Target, the lipoate-protein ligase LplJ from Bacteroidales (possibly a single domain): MVSILNDSTDAYFNLAAEEYLLRSFGQDVFMLWQNEPSVVIGKHQNVWAEINPAFIQERDIKVVRRFSGGGAVYHDLGNLNFTFIESSRNADFDKYTSLMVDLLAEVGVPAEADSRRGLTVQGLKISGSAQCIHRGKCMYHATLLYKTNLQMLASALQGDLSDSSEWGVERRAAYVHSVRSPVTNITHYLPSALQLQDFKNIIISFLLKKKIVEGEYQFSPYDLQAINQLKEEKYATTQWNFQATAPK

Starting binder, a nanobody: QVQLVETGGGLVQAGGSLRLSCAASGRILSRYDMAWFRQAPGTEREFVALISIDGRADYADSVKGRFVISRDNDKNMAYLQMNSLKSEDTAIYYCGAISPRFEPLRGNSKAYAYWGQGTQVTVSS

A model of the two together, with the target as the first chain:
Amino acid sequence: MVSILNDSTDAYFNLAAEEYLLRSFGQDVFMLWQNEPSVVIGKHQNVWAEINPAFIQERDIKVVRRFSGGGAVYHDLGNLNFTFIESSRNADFDKYTSLMVDLLAEVGVPAEADSRRGLTVQGLKISGSAQCIHRGKCMYHATLLYKTNLQMLASALQGDLSDSSEWGVERRAAYVHSVRSPVTNITHYLPSALQLQDFKNIIISFLLKKKIVEGEYQFSPYDLQAINQLKEEKYATTQWNFQATAPK
Amino acid sequence: QVQLVETGGGLVQAGGSLRLSCAASGRILSRYDMAWFRQAPGTEREFVALISIDGRADYADSVKGRFVISRDNDKNMAYLQMNSLKSEDTAIYYCGAISPRFEPLRGNSKAYAYWGQGTQVTVSS
């Protein structure tokens, strides 16, 4: 598959890019990307159950709803995100998890898969993932907690899970809610100092060695126009990001 | 960090007027739109009015033409002038602050960053 080293840190652009690559790009692709401080919620989540509105507004944290389901995550420039899009016939979600375990072992981090396609070190979560299938294509995407601000993560994701009159137990059961695990950063377990750019280079070299990626693709002017249009029409809107859609 | 304190509530006869005040701490009015909500017993908080940083006002249909929202950024104050009061206006009135980037969510009480403690308005018939 081709690799895209996406240097955008705009969460609205980056989530629009994922949908564009899934639905319109036509090639198998790996994308490496990061966001400035943001909360990324699953397609079917109630945002008000997941975020702290005061903290989000005080710290200018973006809120974006992704195309895939699952729980809420916090991103900043200490997270490293990656996305695999390929034919659903070739998709094996255990292979992506095993690939990440092997990668982290190469840098001396003894990661283990958990039952939710996440990764842990000594019982502390360092990665979460989500996936979807759309018209014969599969998107698998994950975040790595490399040097994430864990205090920001904890404060931003304090949603109203209390039994408030506005939500009641039965209404809360209609939406996907996050299951929180204790988290840590990959840098805490590195045997030697490693800058994030060097870690990115190790990821790309590993994927090239495994023959998973074959060359770098840069977004064309056509790609950028389509992504920015999708951003402005959907991913940057309050309608998409804040209006909950319960699963059927 | 931010505190909002409402004053000016009380008992008034139908057809009368009241003016509510919201005193903010800090520099909140330079960064936030200000709104009033109200809550009657057994109901959810209901949007009443919002005034944006640039002075544009927006009103719920039930109060349009009777209520006037205003702000004084130098005094860090927001106001709600309530005229031609009706018994159905009886409620606890809350001052709220919301970021301008959340303006389309102004009717959703959960989107608000800060709230005051509320002030009771009672309209007797």

The site lay along the target's helix from Pro53 to Glu58 and the adjoining Asp60, with Trp48, Thr238 and Phe242 nearby. The nanobody reached it mainly through CDR3, with a contribution from CDR1. Residues are numbered sequentially along each chain, without an antibody numbering scheme. All structures and binding effects here were computed, so they are plausible estimates rather than measurements. Each trial mutated the reference, meaning the best binder up to that point, and was compared with it.

Trial 1 changed arginine 31 to glutamine and tyrosine 32 to proline in CDR1, and predicted affinity fell far below the reference. Arg31 had formed a salt bridge with the target's Asp60, while Tyr32 only grazed its Gln57 and Glu58. The variant could not be placed reliably on the target. Glutamine removed the charge, and proline may have distorted the loop.

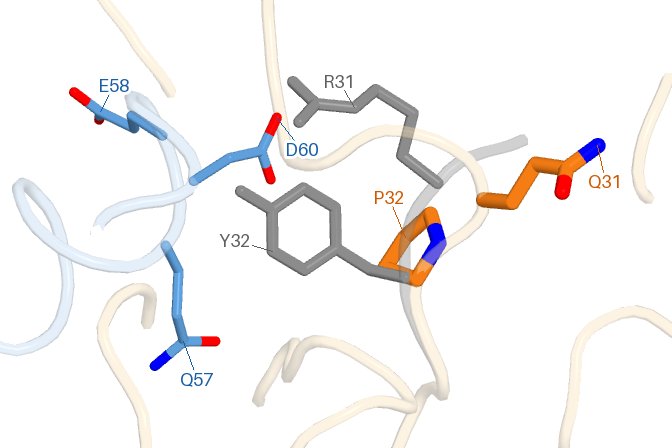
Arginine 31 to glutamine and tyrosine 32 to proline, overlaid on the reference pose near Gln57, Glu58 and Asp60, with old side chains gray, new ones orange and target residues blue. In every panel, a dashed line is a polar contact in that particular model; the description keeps to bonds found in a majority of the models.

In trial 2, with arginine 101 to tyrosine and phenylalanine 102 to aspartate in CDR3, modelled recognition was much poorer. Arg101 had hydrogen-bonded to the target backbone at Ile56 and Ile61 and lain against Asp60, and Phe102 had rested on the target's Gln57 and Phe242. No dependable pose emerged. Swapping a ring for a carboxylate probably suited that aromatic neighbour badly.

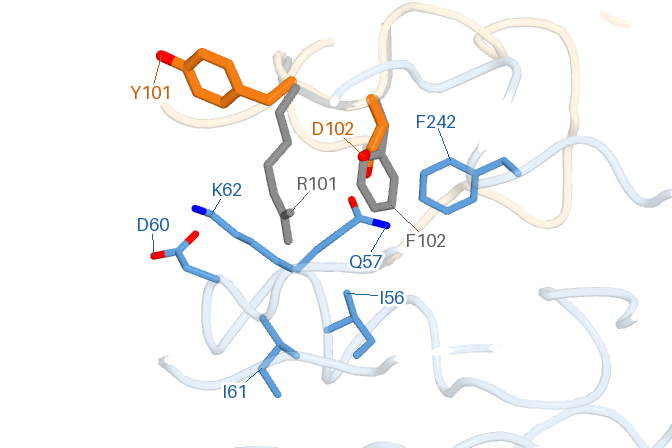
Arginine 101 to tyrosine and phenylalanine 102 to aspartate, overlaid on the reference pose near Ile56, Gln57, Asp60 and Phe242.

The trial 3 binder, with arginine 101 to methionine, alanine 113 to glutamine and tyrosine 114 to leucine, was expected to bind far less avidly. Ala113 had sat against the target's Ala54 and Gln57, and Tyr114 had hydrogen-bonded to its Glu58. Methionine and leucine lack the polar groups they replaced, and glutamine may have been too bulky, but the pose was too uncertain to tell.

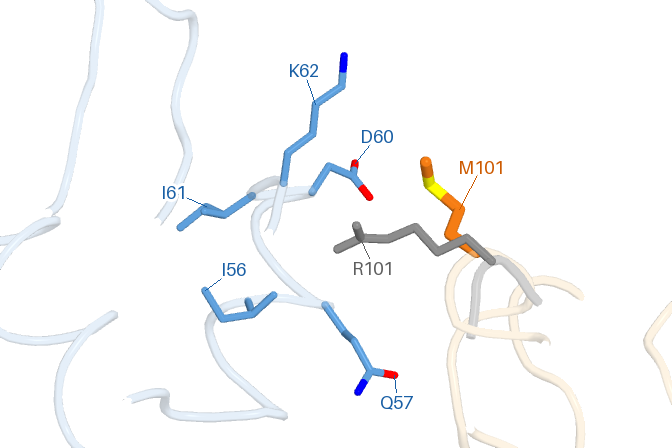
Arginine 101 to methionine, overlaid on the reference pose near Ile56, Asp60 and Ile61.

Trial 4 combined serine 99 to asparagine, leucine 105 to glycine and tyrosine 112 to arginine, which made the binder stick much less tightly in the prediction. Leu105 had nestled against the target's Trp48, Thr238 and Phe242, Ser99 had a backbone hydrogen bond with its Gln57, and Tyr112 was peripheral. No credible complex resulted. Glycine's lack of a hydrophobic side chain was one plausible cause.

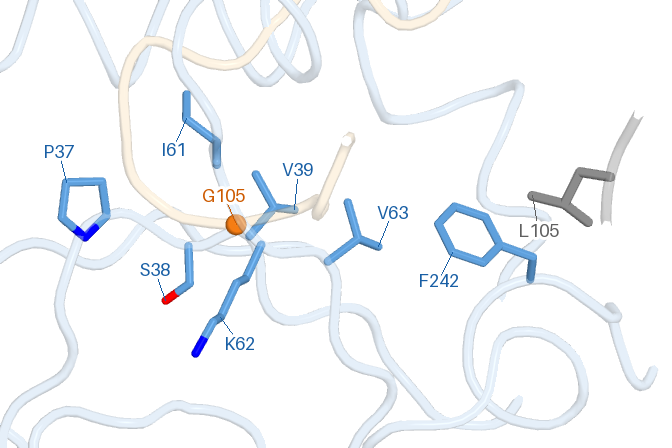
Leucine 105 to glycine, overlaid on the reference pose with Ile61, Val63 and Phe242 among the residues drawn.

According to the model, arginine 101 to isoleucine with asparagine 108 to tyrosine, in trial 5, likely diminished binding greatly. Asn108 had only brushed the target's Trp48, and isoleucine could not reproduce the side-chain hydrogen bonds of Arg101. With no trustworthy pose, the new contacts were unknown.

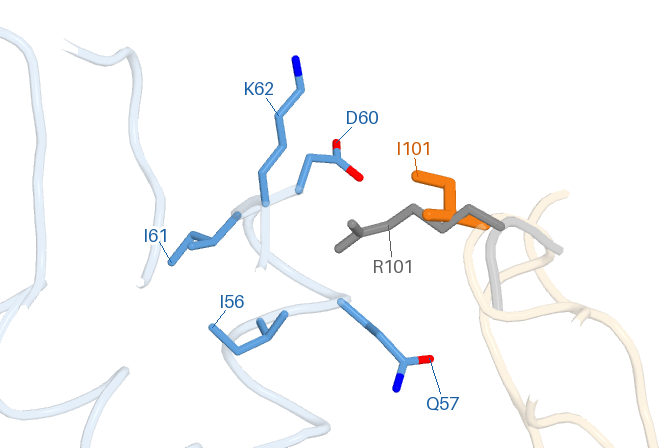
Arginine 101 to isoleucine, overlaid on the reference pose near Ile56, Asp60 and Ile61.

Trial 6 considered arginine 101 to tyrosine with alanine 113 to glycine, a pair that sharply worsened predicted binding. The placement was again uncertain. Glycine removed the methyl group facing the target's helix. The repeated declines with neutral residues at binder position 101 suggested a need for positive charge beside the target's Asp60, although that position was never mutated alone.

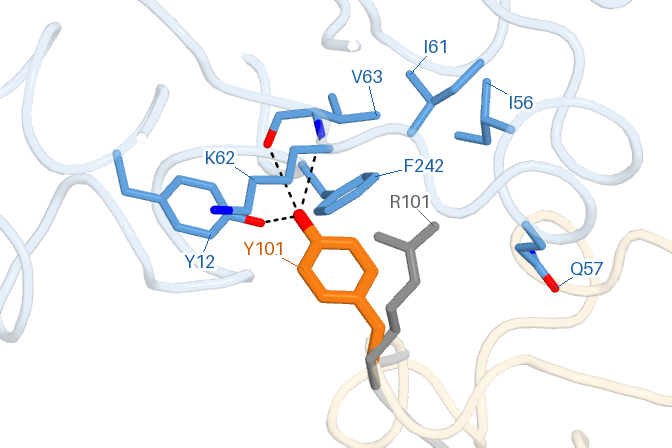
Arginine 101 to tyrosine, with Ile56, Gln57, Ile61 and Phe242.

Trial 7 changed phenylalanine 102 to tryptophan and proline 104 to glutamate, and predicted affinity improved on the reference. Trp102 kept the contacts with the target's Gln57 and Phe242, and its larger ring also reached Trp48, Pro53 and Ile56, probably burying more hydrophobic surface. Glu104 lay against the target's Thr238, as proline had, and added a hydrogen bond to it. The binder's Arg101 gave up its hydrogen bonds to the target backbone and took over the Asp60 salt bridge from Arg31. Both mutations were carried forward.

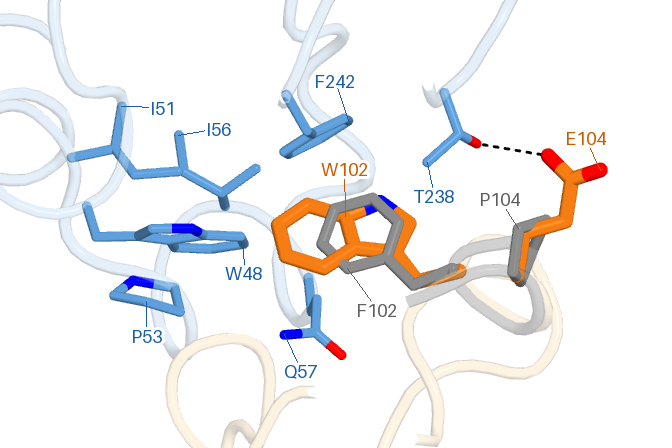
Phenylalanine 102 to tryptophan and proline 104 to glutamate, with Trp48, Pro53, Ile56, Thr238 and Phe242.

In trial 8, with serine 99 to threonine and glutamate 103 to arginine, modelled recognition was better. Thr99 made the same packing and backbone hydrogen bond with the target's Gln57 as serine had, and neither residue at 103 touched the target consistently. Elsewhere, the binder's Lys110 gained a salt bridge with the target's Glu166. The effect may have been indirect, through loop shape or a more positive charge near an acidic surface. This variant became the reference.

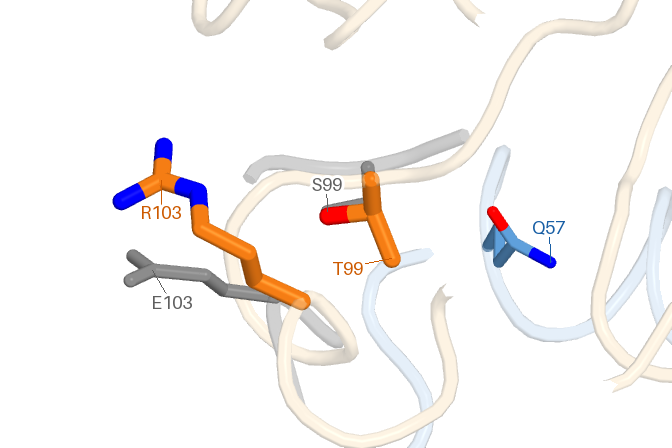
Serine 99 to threonine and glutamate 103 to arginine, with Gln57.

The trial 9 binder, with arginine 56 to serine in CDR2 and tryptophan 102 to tyrosine, was expected to bind less avidly. Binder position 56 made no lasting contact in either form. Tyr102 stayed on the target's Gln57 and Phe242 and hydrogen-bonded to the Ile61 backbone, but lost Trp48 and Ile56. The binder's Thr99 gained a hydrogen bond to Gln57, while Arg101 stopped packing against Asp60. The added polar bonds apparently did not repay the lost packing.

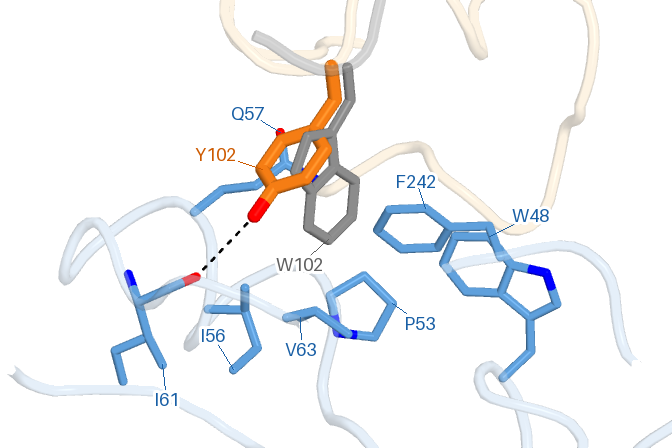
Tryptophan 102 to tyrosine, with Trp48, Ile56, Gln57, Ile61 and Phe242.

Trial 10 combined arginine 101 to lysine and tyrosine 114 to glutamate, which loosened the binder's predicted hold. Lys101 kept the salt bridge with the target's Asp60 but not the packing. Glu114 lost tyrosine's hydrogen bond and packing with the target's Glu58 and merely skimmed Ala54, perhaps because the two carboxylates repelled each other.

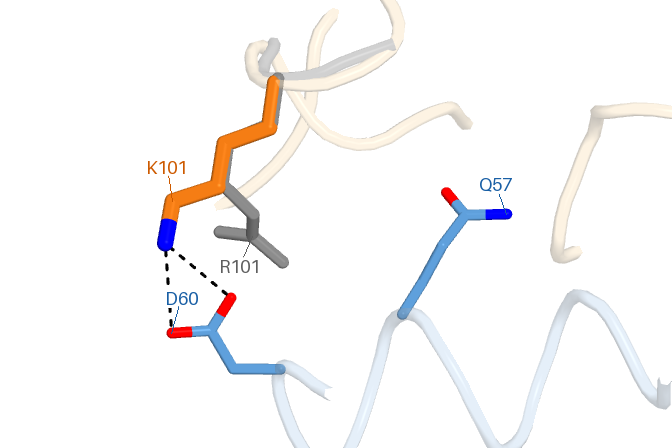
Arginine 101 to lysine, with Gln57 and Asp60.

Going by the model, asparagine 108 to histidine with lysine 110 to tyrosine, in trial 11, likely weakened binding. His108 picked up a contact with the target's Ala246. Lys110 had lain along the target's Trp48, Leu161, Glu166 and Trp167. Tyrosine lost Leu161 and exchanged the Glu166 salt bridge for a hydrogen bond, possibly a poorer match for that charged partner.

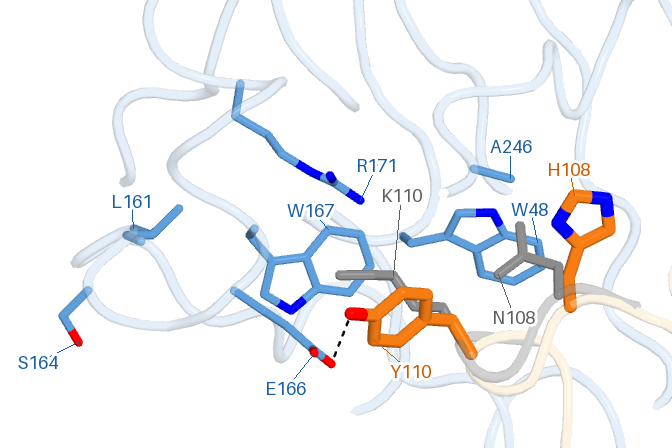
Lysine 110 to tyrosine and asparagine 108 to histidine, with Trp48, Leu161, Glu166, Trp167 and Ala246.

Trial 12 considered arginine 101 to isoleucine with lysine 110 to arginine, a pair that worsened computed binding. Ile101 lost both the salt bridge and the packing with the target's Asp60. Arg110 still rested on the target's Trp48 and Trp167 but no longer engaged Leu161 or Glu166, so positive charge alone did not preserve lysine's contacts.

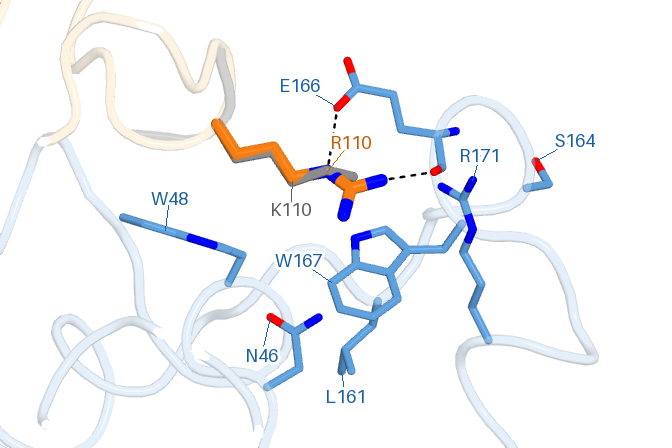
Lysine 110 to arginine, with Trp48, Leu161, Glu166 and Trp167.

Trial 13 changed isoleucine 98 to tyrosine and serine 109 to glycine, and predicted affinity dropped steeply from the reference. Ile98 had scarcely met the target's Gln57 and Ser109 had no regular partner, so the old contacts did not explain this. The variant had no reliable pose, perhaps because the mutations disturbed the shape of CDR3.

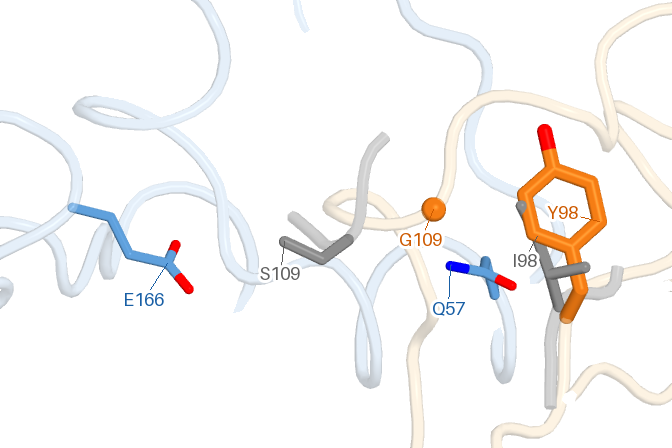
Isoleucine 98 to tyrosine and serine 109 to glycine, overlaid on the reference pose near Gln57 and Glu166.

In trial 14, with isoleucine 28 to threonine, tyrosine 32 to tryptophan and arginine 101 to lysine, modelled recognition was better. Binder position 28 remained out of steady contact. Trp32 settled against the target's Gln57 and Glu58, which the smaller tyrosine had only grazed, and Lys101 kept both the salt bridge and the packing with Asp60. The binder's Arg27 gained a salt bridge with Glu58, while Lys110 lost its bridge to Glu166. Closer CDR1 contact plausibly drove the gain, though no mutation was isolated. All three were kept.

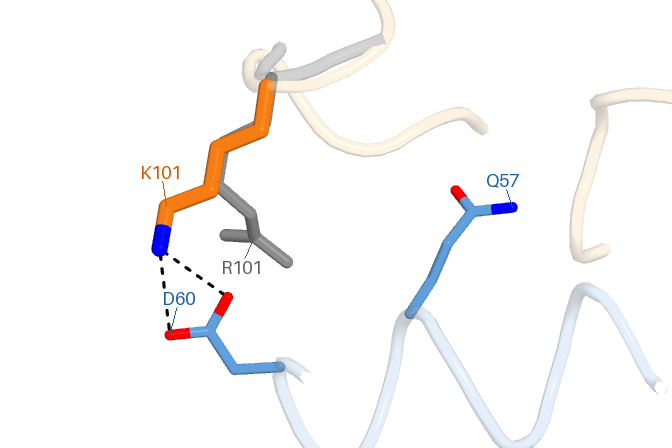
Arginine 101 to lysine, with Gln57 and Asp60.

The trial 15 binder, with threonine 99 to serine and tryptophan 102 to tyrosine, was expected to bind less avidly. Ser99 matched threonine's contacts with the target's Gln57. Tyr102 kept Gln57 and Phe242 but lost Trp48, Pro53 and Ile56, and the binder's Ala113 came away from Gln57. As in trial 9, the smaller ring seemed to cover too little of this hydrophobic patch.

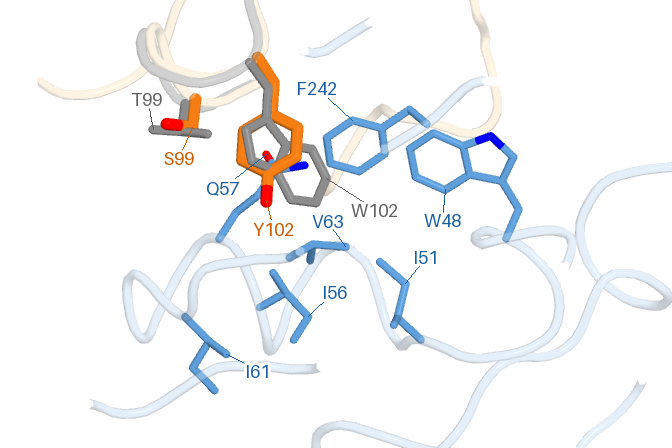
Tryptophan 102 to tyrosine and threonine 99 to serine, with Trp48, Ile56, Gln57 and Phe242.

The best binder overall came from trial 14 and retained the mutations of trials 7 and 8. It had a confidently modelled interface and was predicted to bind far better than the starting nanobody.

Final binder: QVQLVETGGGLVQAGGSLRLSCAASGRTLSRWDMAWFRQAPGTEREFVALISIDGRADYADSVKGRFVISRDNDKNMAYLQMNSLKSEDTAIYYCGAITPKWRELRGNSKAYAYWGQGTQVTVSS

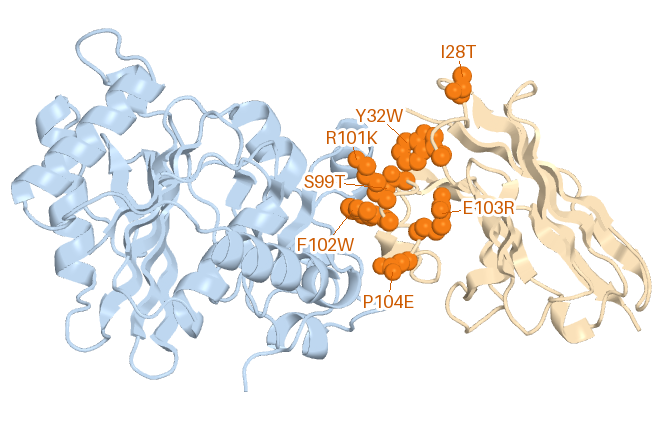
The final complex, with the target pale blue, the binder pale orange and side chains that differ from the start as orange spheres.

The predictions favored a large aromatic residue at binder position 102, where Trp102 spanned the target's Trp48, Pro53, Ile56, Gln57 and Phe242, with hydrophobic Leu105 beside it and Glu104 hydrogen-bonded to Thr238. Around the target's Gln57 they favored compact Thr99, Ala111 and Ala113, along with the broad ring of Trp32. The target's acidic residues were best met by arginine or lysine at 101 for Asp60, by Arg27, Arg31 and Tyr114 for Glu58, and by Lys110 lying against Glu166 and Trp48.

Because mutations always came in groups, these preferences remain inferences. The predictions argued against neutral residues at 101, smaller or acidic ones at 102, glutamate at 114, and tyrosine or arginine at 110. Every variant that introduced glycine into CDR3 or proline into CDR1 also fared far worse in the model.